The target is the bacterial toxin HicA.

Target sequence: MQYQYCMGKRDKLLAQMRTAPQNVTYDELFALCIDVFGQARQNAGSHAKFQTPWPGPRINIQKGSGGKAKQYQVGQVLAAIERMEGESP

Starting nanobody sequence: AVQLQASGGGFVQPGGSLRLSCAASGFIPQAPAMGWFRQAPGKEREFVSAIGRFLGRTYYADSVKGRFTISRDNSKNTVYLQMNSLRAEDTATYYCAAMRFLSWDTSDVDYWGQGTQVTVSS

Predicted starting complex, target first:
């Protein structure tokens, strides 16, 4: 099953990504990325890459200190989600 | 495999209401936007409405704005289109769609449901 979180957990995680990205765990971010982008294009347990629907570099996420995601990558994932749902031609 | 099952079409008089449902079965990990397109006989399929899966942003074609409301029940993986104040020009086959990013271009739709017929006539 690729969908790994319930609706309440997802809303809380998205809020945390905006307000306290340093507290987002790698495992939480990985599960969100699977739900958003699909299967990882590269997965080595402590880092993963995901394809976006637009041209350009893949989304990269890495496990940092204490099992946390890298803070700037949390921001990049949130920005990708916002682009997917906010762009209107 | 992803399957989108649309329902709720039917016959209704002008000014009436219908509610369409689209239930996604299976896993749709690459479809953060879901919505509705419609196709009247002899016309191209056109965008009606869409909703974002994660942020909940909603979008409407100008022709339905104020009359149609899109909503989502993420616990059921289902999208609804409440259609009020229906007019003869709303007569069409309505198709549920899932997209990797929001778009009103049919070529950007990743998954289509089977159509459900909406007929508005006196």
């Amino acid at each position: 099953m690729q969908y790994q979180y319930c609706m309440g957990k997802r809303d809380k995680l998205l809020a945390q990504m905006r307000t306290a990205p340093q507290n987002v765990t790698y495992d939480e971010l990985f599960a969100l990325c699977i739900d958003v982008f699909g299967q990882a294009r590269q997965n080595a347990g402590s880092h993963a890459k995901f394809q976006t629907p637009w041209p350009g570099p893949r989304i990269n996420i890495q496990k940092g200190s204490g099992g946390k995601a890298k803070q700037y990558q949390v921001g990049q994932v949130l920005a990708a989600i916002e682009r997917m749902e906010g762009e209107s031609p | 495999a992803v399957q989108l099952q649309a329902s709720g079409g039917g016959f209704v008089q002008p000014g009436g209401s219908l509610r369409l449902s689209c239930a996604a079965s299976g896993f749709i990990p690459q479809a953060p936007a879901m919505g509705w397109f419609r196709q009247a006989p002899g016309k191209e399929r056109e965008f009606v409405s869409a909703i974002g899966r994660f942020l909940g942003r909603t979008y409407y074609a100008d022709s339905v704005k104020g009359r149609f409301t899109i909503s989502r029940d993420n616990s059921k993986n289902t999208v609804y289109l409440q259609m009020n104040s229906l007019r003869a020009e709303d007569t069409a086959t309505y198709y549920c769609a899932a997209m990797r990013f929001l778009s009103w271009d049919t070529s950007d739709v990743d998954y289509w449901g089977q159509g459900t017929q909406v007929t508005v006539s006196s």

All structures and binding changes here come from computational prediction, and none is measured.

If Q30G is introduced into the binder's CDR1 (numbering runs sequentially along each chain), binding is predicted to improve. The glutamine rests against target F37 and G38, whereas the glycine forms a backbone-to-backbone hydrogen bond with target D35. Removing the side chain probably lets the main chain approach, which seems to outweigh binder R100 losing contact with target P53. This variant becomes the baseline, the design on which further substitutions are made.

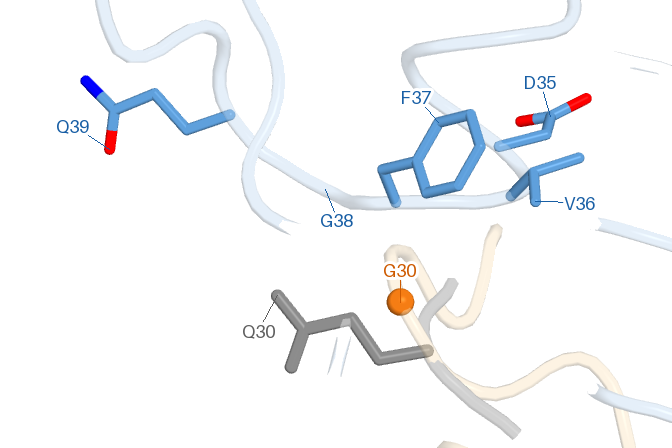
Q30G is shown near target D35, F37 and G38, with the old side chain gray, the new residue orange and the target's residues blue. Here and below, any dashes link polar atoms that lie close in one sampled model; the text follows the consensus of the predictions, so the two can differ.

The L102N variant looks like a step backward in predicted binding. In CDR3, the leucine lies against target E85 and shares a backbone hydrogen bond with target M84. Asparagine holds neither contact, and binder F101 also comes away from target P53. A side-chain change can apparently unsettle a main-chain bond, and the baseline keeps its leucine.

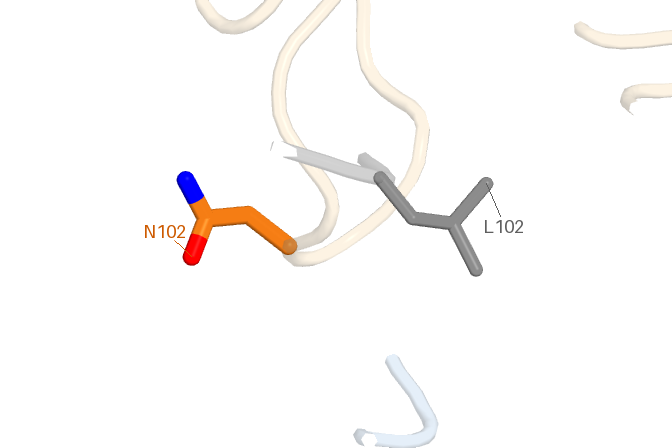
L102N is shown with the old binder overlaid on the new pose and no target residue near enough to draw.

Compared with the baseline, the binder carrying L102H shows a loss of predicted affinity. Here histidine only grazes target S88, and the backbone bond to target M84 is again missing. Binder R53 gains a salt bridge to target D35 and binder F54 gains contact with target E85, but these apparently do not compensate.

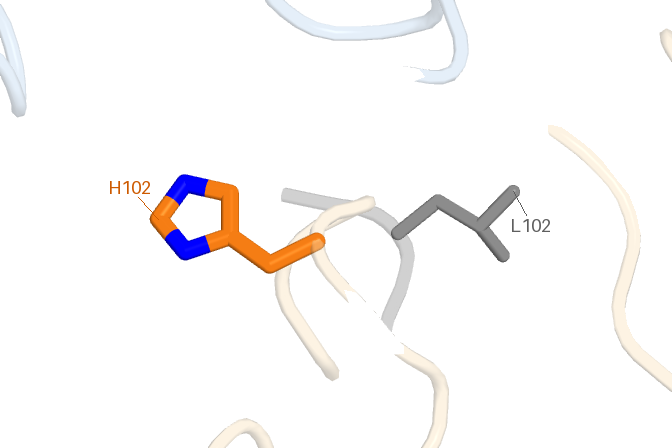
L102H is shown with the old binder overlaid on the new pose and no target residue in drawing range.

Note that A33V improves predicted affinity. The alanine in CDR1 has no stable contact, while valine reaches target E85. Its extra methyl groups plausibly fill a small space beside the glutamate. Binder F54 also gains target L14, although binder L102 loses target E85. V33 joins the baseline.

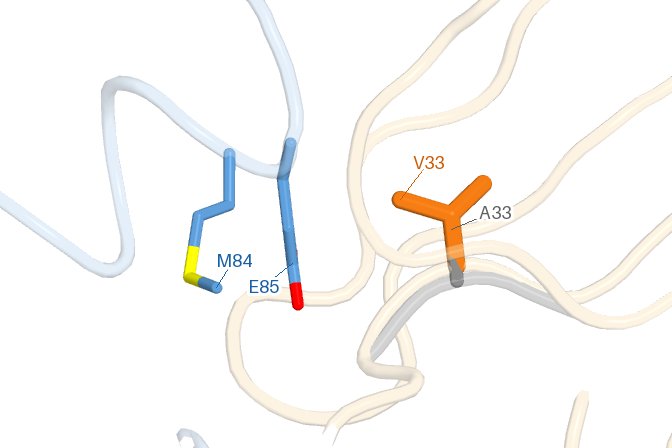
A33V is shown beside target M84 and E85.

Bearing the W104R substitution, the binder is expected to bind more strongly. In the baseline this CDR3 tryptophan has no lasting contact with the target, whereas arginine forms a salt bridge with target E87. A long, positive side chain seems well suited to this acidic stretch near the target's C-terminus, and R104 is carried forward.

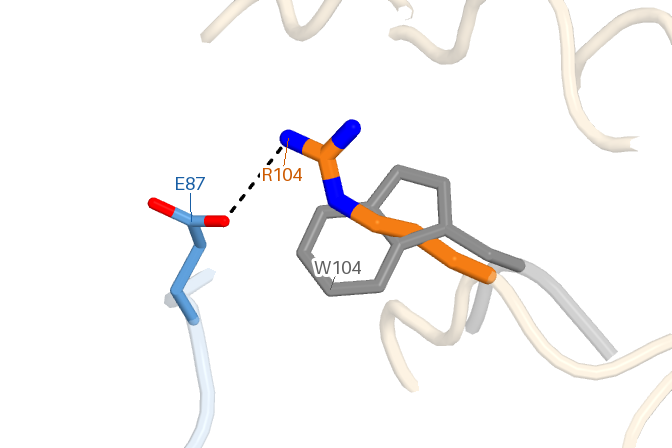
W104R is shown with target E87.

In the F54G variant, modelled binding is far weaker than in the baseline. The phenylalanine in CDR2 nestles among target R10, L32, D35, V36 and I81, all in helices, while its backbone bonds to target E85. With glycine the binder cannot be placed reliably, so there are no new contacts to read. The likely cause is the loss of a large ring from a partly hydrophobic pocket.

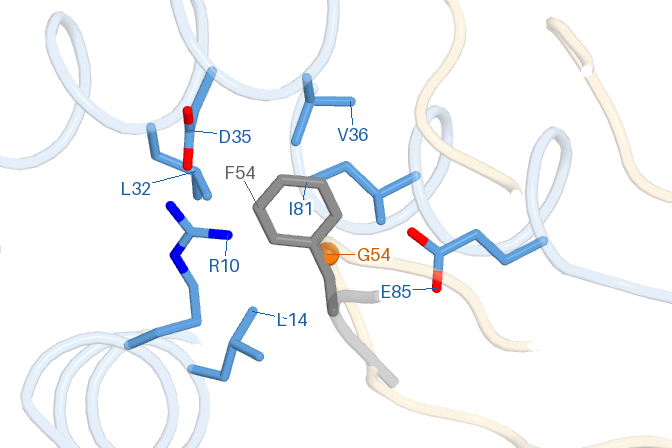
F54G is shown among target R10, L32, D35, V36 and I81.

If G30N/A31R/V33Y is introduced, predicted binding weakens sharply. Binder N30 touches target P53 in place of the glycine's backbone bond to target D35, and binder R31 finds no steady partner where alanine had only a light touch. Binder Y33 keeps contact with target E85 and adds a hydrogen bond to its backbone. However, the pose shifts, and binder F54 loses target L32 and D35. Three larger side chains may crowd CDR1, though this variant cannot apportion the blame.

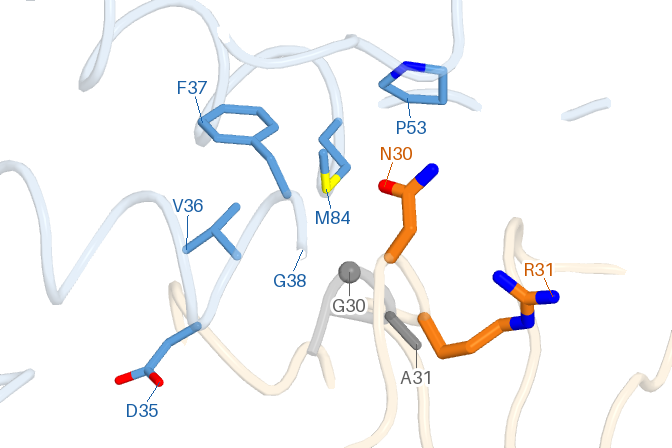
G30N and A31R are shown near target D35, G38, P53 and M84.

The P29S/Y59N/L102H variant looks like an improvement in predicted binding. Binder S29 settles against target D35, which proline only brushes, while binder N59 gives up the tyrosine's hydrogen bond to target E85. Binder H102 keeps the backbone bond to target M84 this time. In CDR2, L55 gains target L14, and G56 and R57 engage target E85.

L102H alone was unfavorable on an earlier baseline, so either its effect depends on its surroundings or its companions outweigh it. All three substitutions enter the baseline, with none individually credited.

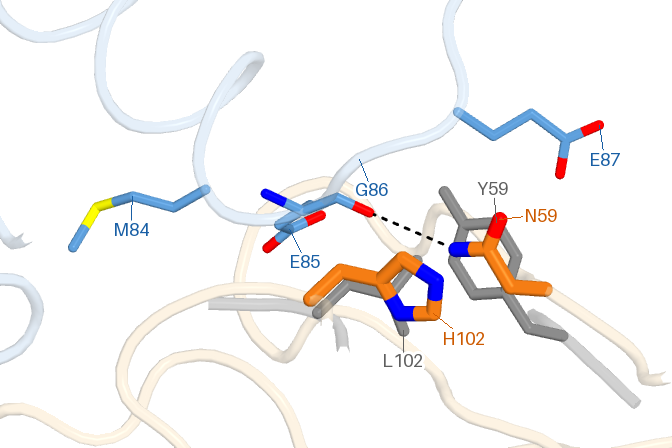
L102H and Y59N are shown with target M84, E85, G86 and E87.

Compared with the baseline, the binder carrying H102V shows essentially no change in computed affinity. Valine preserves the backbone bond to target M84 and adds contact with target E85. This suggests that the main-chain bond matters more here than the particular side chain. The baseline retains H102.

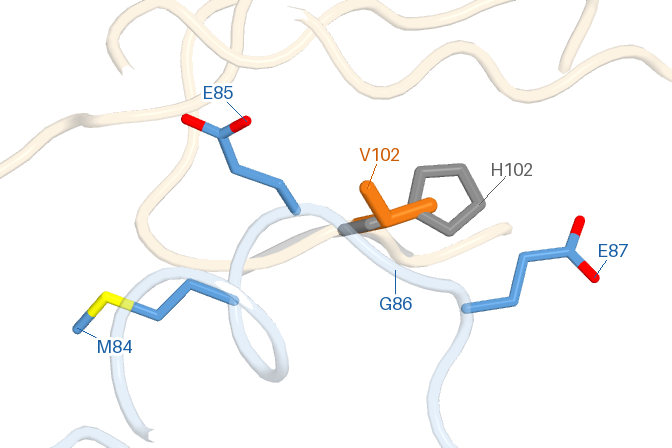
H102V is shown beside target M84, E85, G86 and E87.

Note that G52R/F54L/R100P greatly weakens predicted affinity. Binder G52 sits just within reach of target E85, binder R100 skims target P53 and M84, and binder F54 fills its pocket. The variant yields no trustworthy pose. Crowding by arginine, poorer filling by leucine and a CDR3 backbone constrained by proline are all plausible causes, but they cannot be separated.

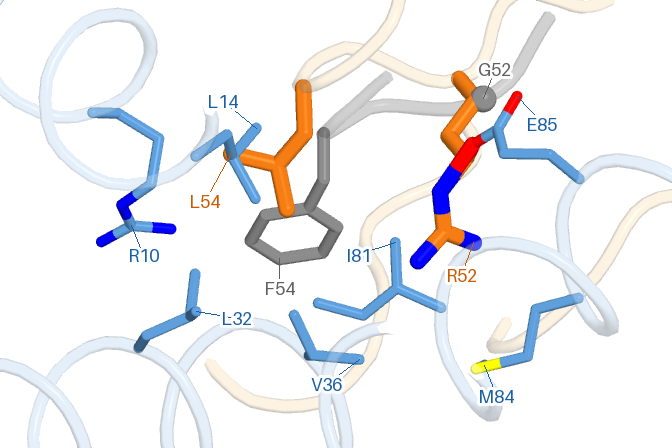
F54L and G52R are shown near target R10, L32, V36, I81 and E85.

Bearing R57S, the binder is predicted to bind much less strongly. The CDR2 arginine lies against target E85, and serine replaces that packing with hydrogen bonds to the same residue. Meanwhile, binder V33 loses target E85 and binder L55 loses target L14. The long side chain may support the surrounding packing, and new hydrogen bonds can gain little when they merely replace bonds to water.

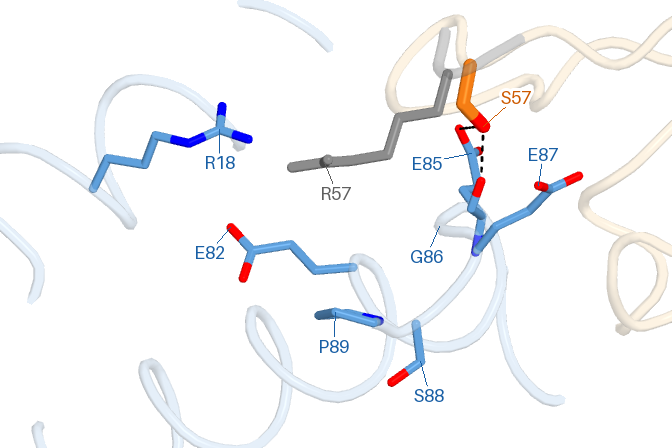
R57S is shown near target R18, E82, E85 and E87.

In the F54Q variant, computed binding is far weaker than in the baseline. Glutamine hydrogen-bonds to target R10 and D35 and still touches target V36 and I81, but it no longer reaches target L32. Binder S29 and V33 lose their packing too. Taken with F54G, this suggests that the pocket needs hydrophobic bulk, even though it offers polar partners.

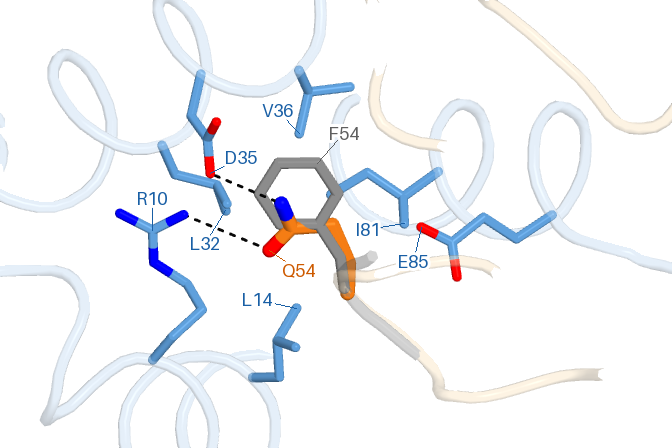
F54Q is shown among target R10, L32, D35, V36 and I81.

If F27Y is introduced, predicted binding stays about the same. The CDR1 phenylalanine hardly reaches target D35, and tyrosine adds a hydrogen bond to it. At the edge of an interface, such a bond probably just repays the cost of displacing water. F27 stays in the baseline.

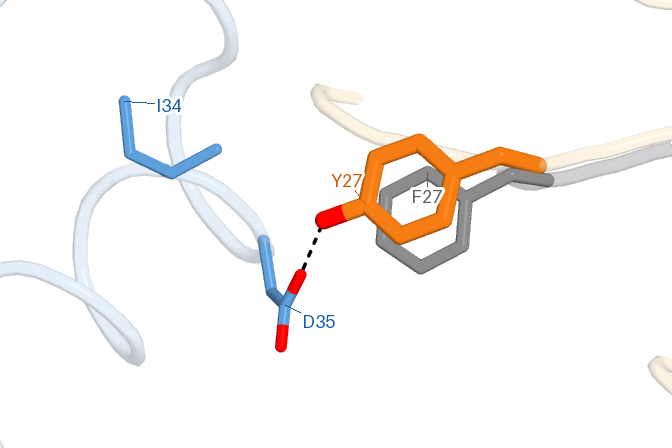
F27Y is shown with target I34 and D35.

The A31W variant looks like a large step backward in modelled binding. The alanine makes only glancing contact with target V36, and with tryptophan no dependable pose emerges. There may be no room for so large a ring in this part of CDR1, although there are no new contacts to confirm it.

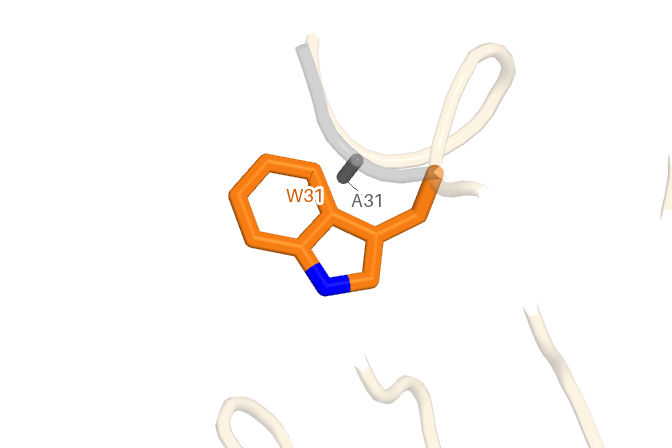
A31W is shown with no target residue near enough to draw.

Compared with the baseline, the binder carrying V33Y/R57N/N59K shows a large loss of predicted affinity. Binder Y33 and N57 both hydrogen-bond to the backbone of target E85, but the arginine's packing is gone, and binder K59 only grazes target S88. Binder S29 loses target D35, binder L55 loses target L14, and binder H102 loses its backbone bond to target M84. New polar contacts again seem a poor trade for established ones, though no single substitution can be blamed.

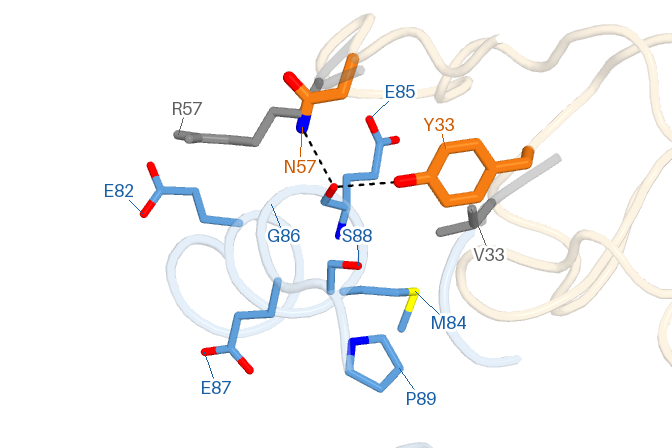
R57N and V33Y are shown near target E82, M84, E85 and E87.

Note that L55Y/R57H/H102T weakens predicted affinity. Binder L55 lies against target L14, I81, E82 and E85. Tyrosine gives up the packing on L14 and E85 and reaches target L78, bonding to its backbone. Binder H57 touches target E82 and E85, and binder T102 preserves the bond to target M84. Losing the leucine's hydrophobic fit is one possible explanation, but the substitutions are not tested separately.

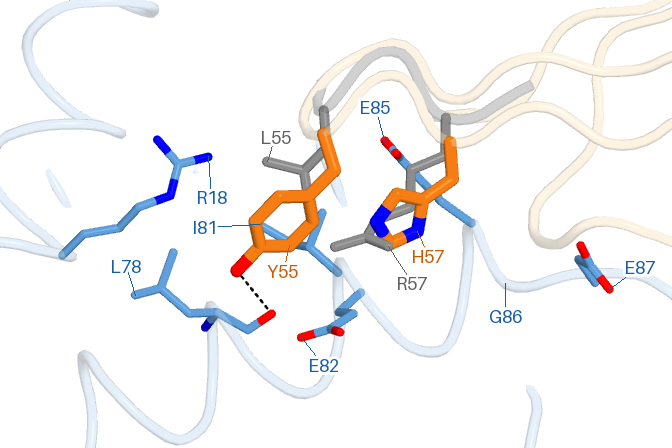
L55Y and R57H are shown with target L78, I81, E82 and E85.

Bearing V33Y alone, the binder is expected to bind much less strongly. Both valine and tyrosine rest on target E85, so the contacts do not explain the drop. Since valine also outperforms alanine, the space may suit a medium-sized side chain. This substitution could therefore have contributed to the losses in both triple variants that contain it.

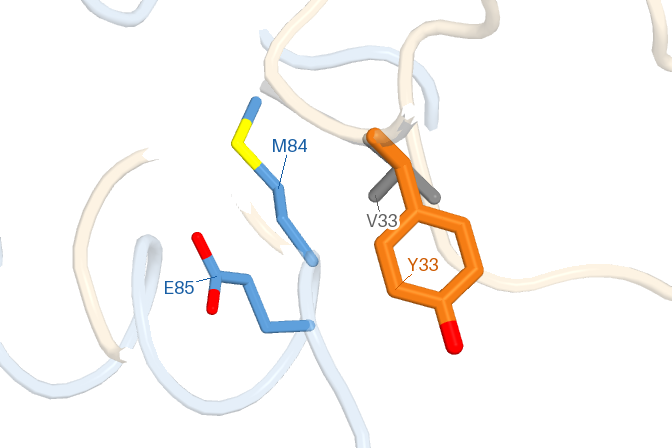
V33Y is shown beside target M84 and E85.

In the G52S/L55G/F101Y variant, predicted binding is far weaker than in the baseline. Serine adds a side chain close to target E85, and glycine removes the leucine that covers target L14 and I81. Tyrosine puts a hydroxyl on the ring that meets target P53 and M84. No reliable pose results, and any of these changes could be responsible.

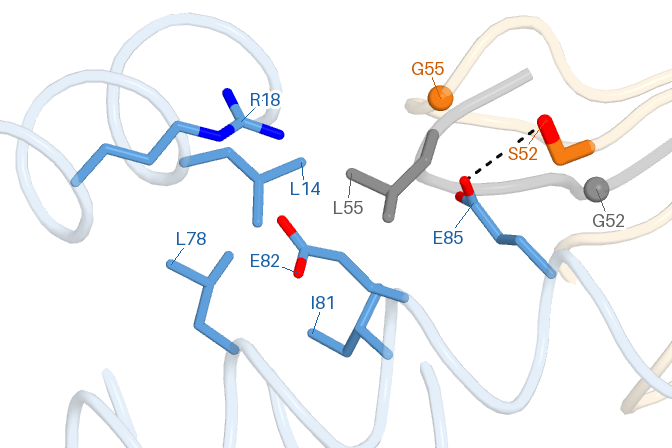
L55G and G52S are shown near target L14, I81, E82 and E85.

If S29H is introduced, binding is predicted to stay about the same. Serine touches target D35, whereas histidine leans on neighboring target I34 and hydrogen-bonds to its backbone. One peripheral contact seems to stand in for another, and the baseline keeps S29.

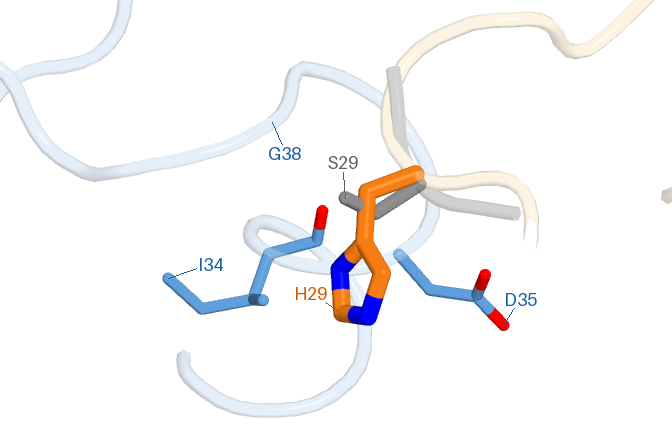
S29H is shown with target I34, D35 and G38.

The best design overall carries P29S/Q30G/A33V/Y59N/L102H/W104R. Its predicted binding is far better than that of the starting nanobody, and its interface is modelled with confidence.

Final sequence: AVQLQASGGGFVQPGGSLRLSCAASGFISGAPVMGWFRQAPGKEREFVSAIGRFLGRTNYADSVKGRFTISRDNSKNTVYLQMNSLRAEDTATYYCAAMRFHSRDTSDVDYWGQGTQVTVSS

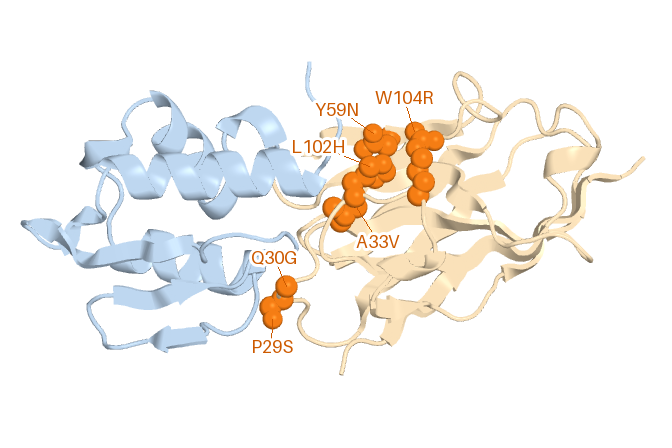
The whole final complex is shown with the target pale blue, the binder pale orange and the side chains that differ from the start as orange spheres.

Against HicA, the predictions favor a binder whose CDR2 sets hydrophobic side chains against the target's helices. They prefer phenylalanine at binder position 54, against target L32, V36 and I81. They probably also prefer leucine at 55, against target L14 and I81, though that position is changed only in combination. Target E85 is the hub, held by hydrogen bonds from the backbone of binder residues 53 to 56 and flanked by a compact valine at 33 and a long arginine at 57.

On either side, the predictions favor main-chain bonds, from binder G30 to target D35 and from binder position 102 to target M84. Histidine and valine serve about equally at 102 when that bond holds. Binder P32 and F101 supply nonpolar contact with target M84. Arginine is favored over tryptophan at binder position 104, although its salt bridge to target E87 is not a steady feature of the final model, and positions 27 and 29 tolerate some change.

The predictions argue against large aromatic residues at binder positions 31 and 33, against a small or polar residue at 54, and against shortening the arginine at 57. They also disfavor gaining hydrogen bonds at the expense of the central packing.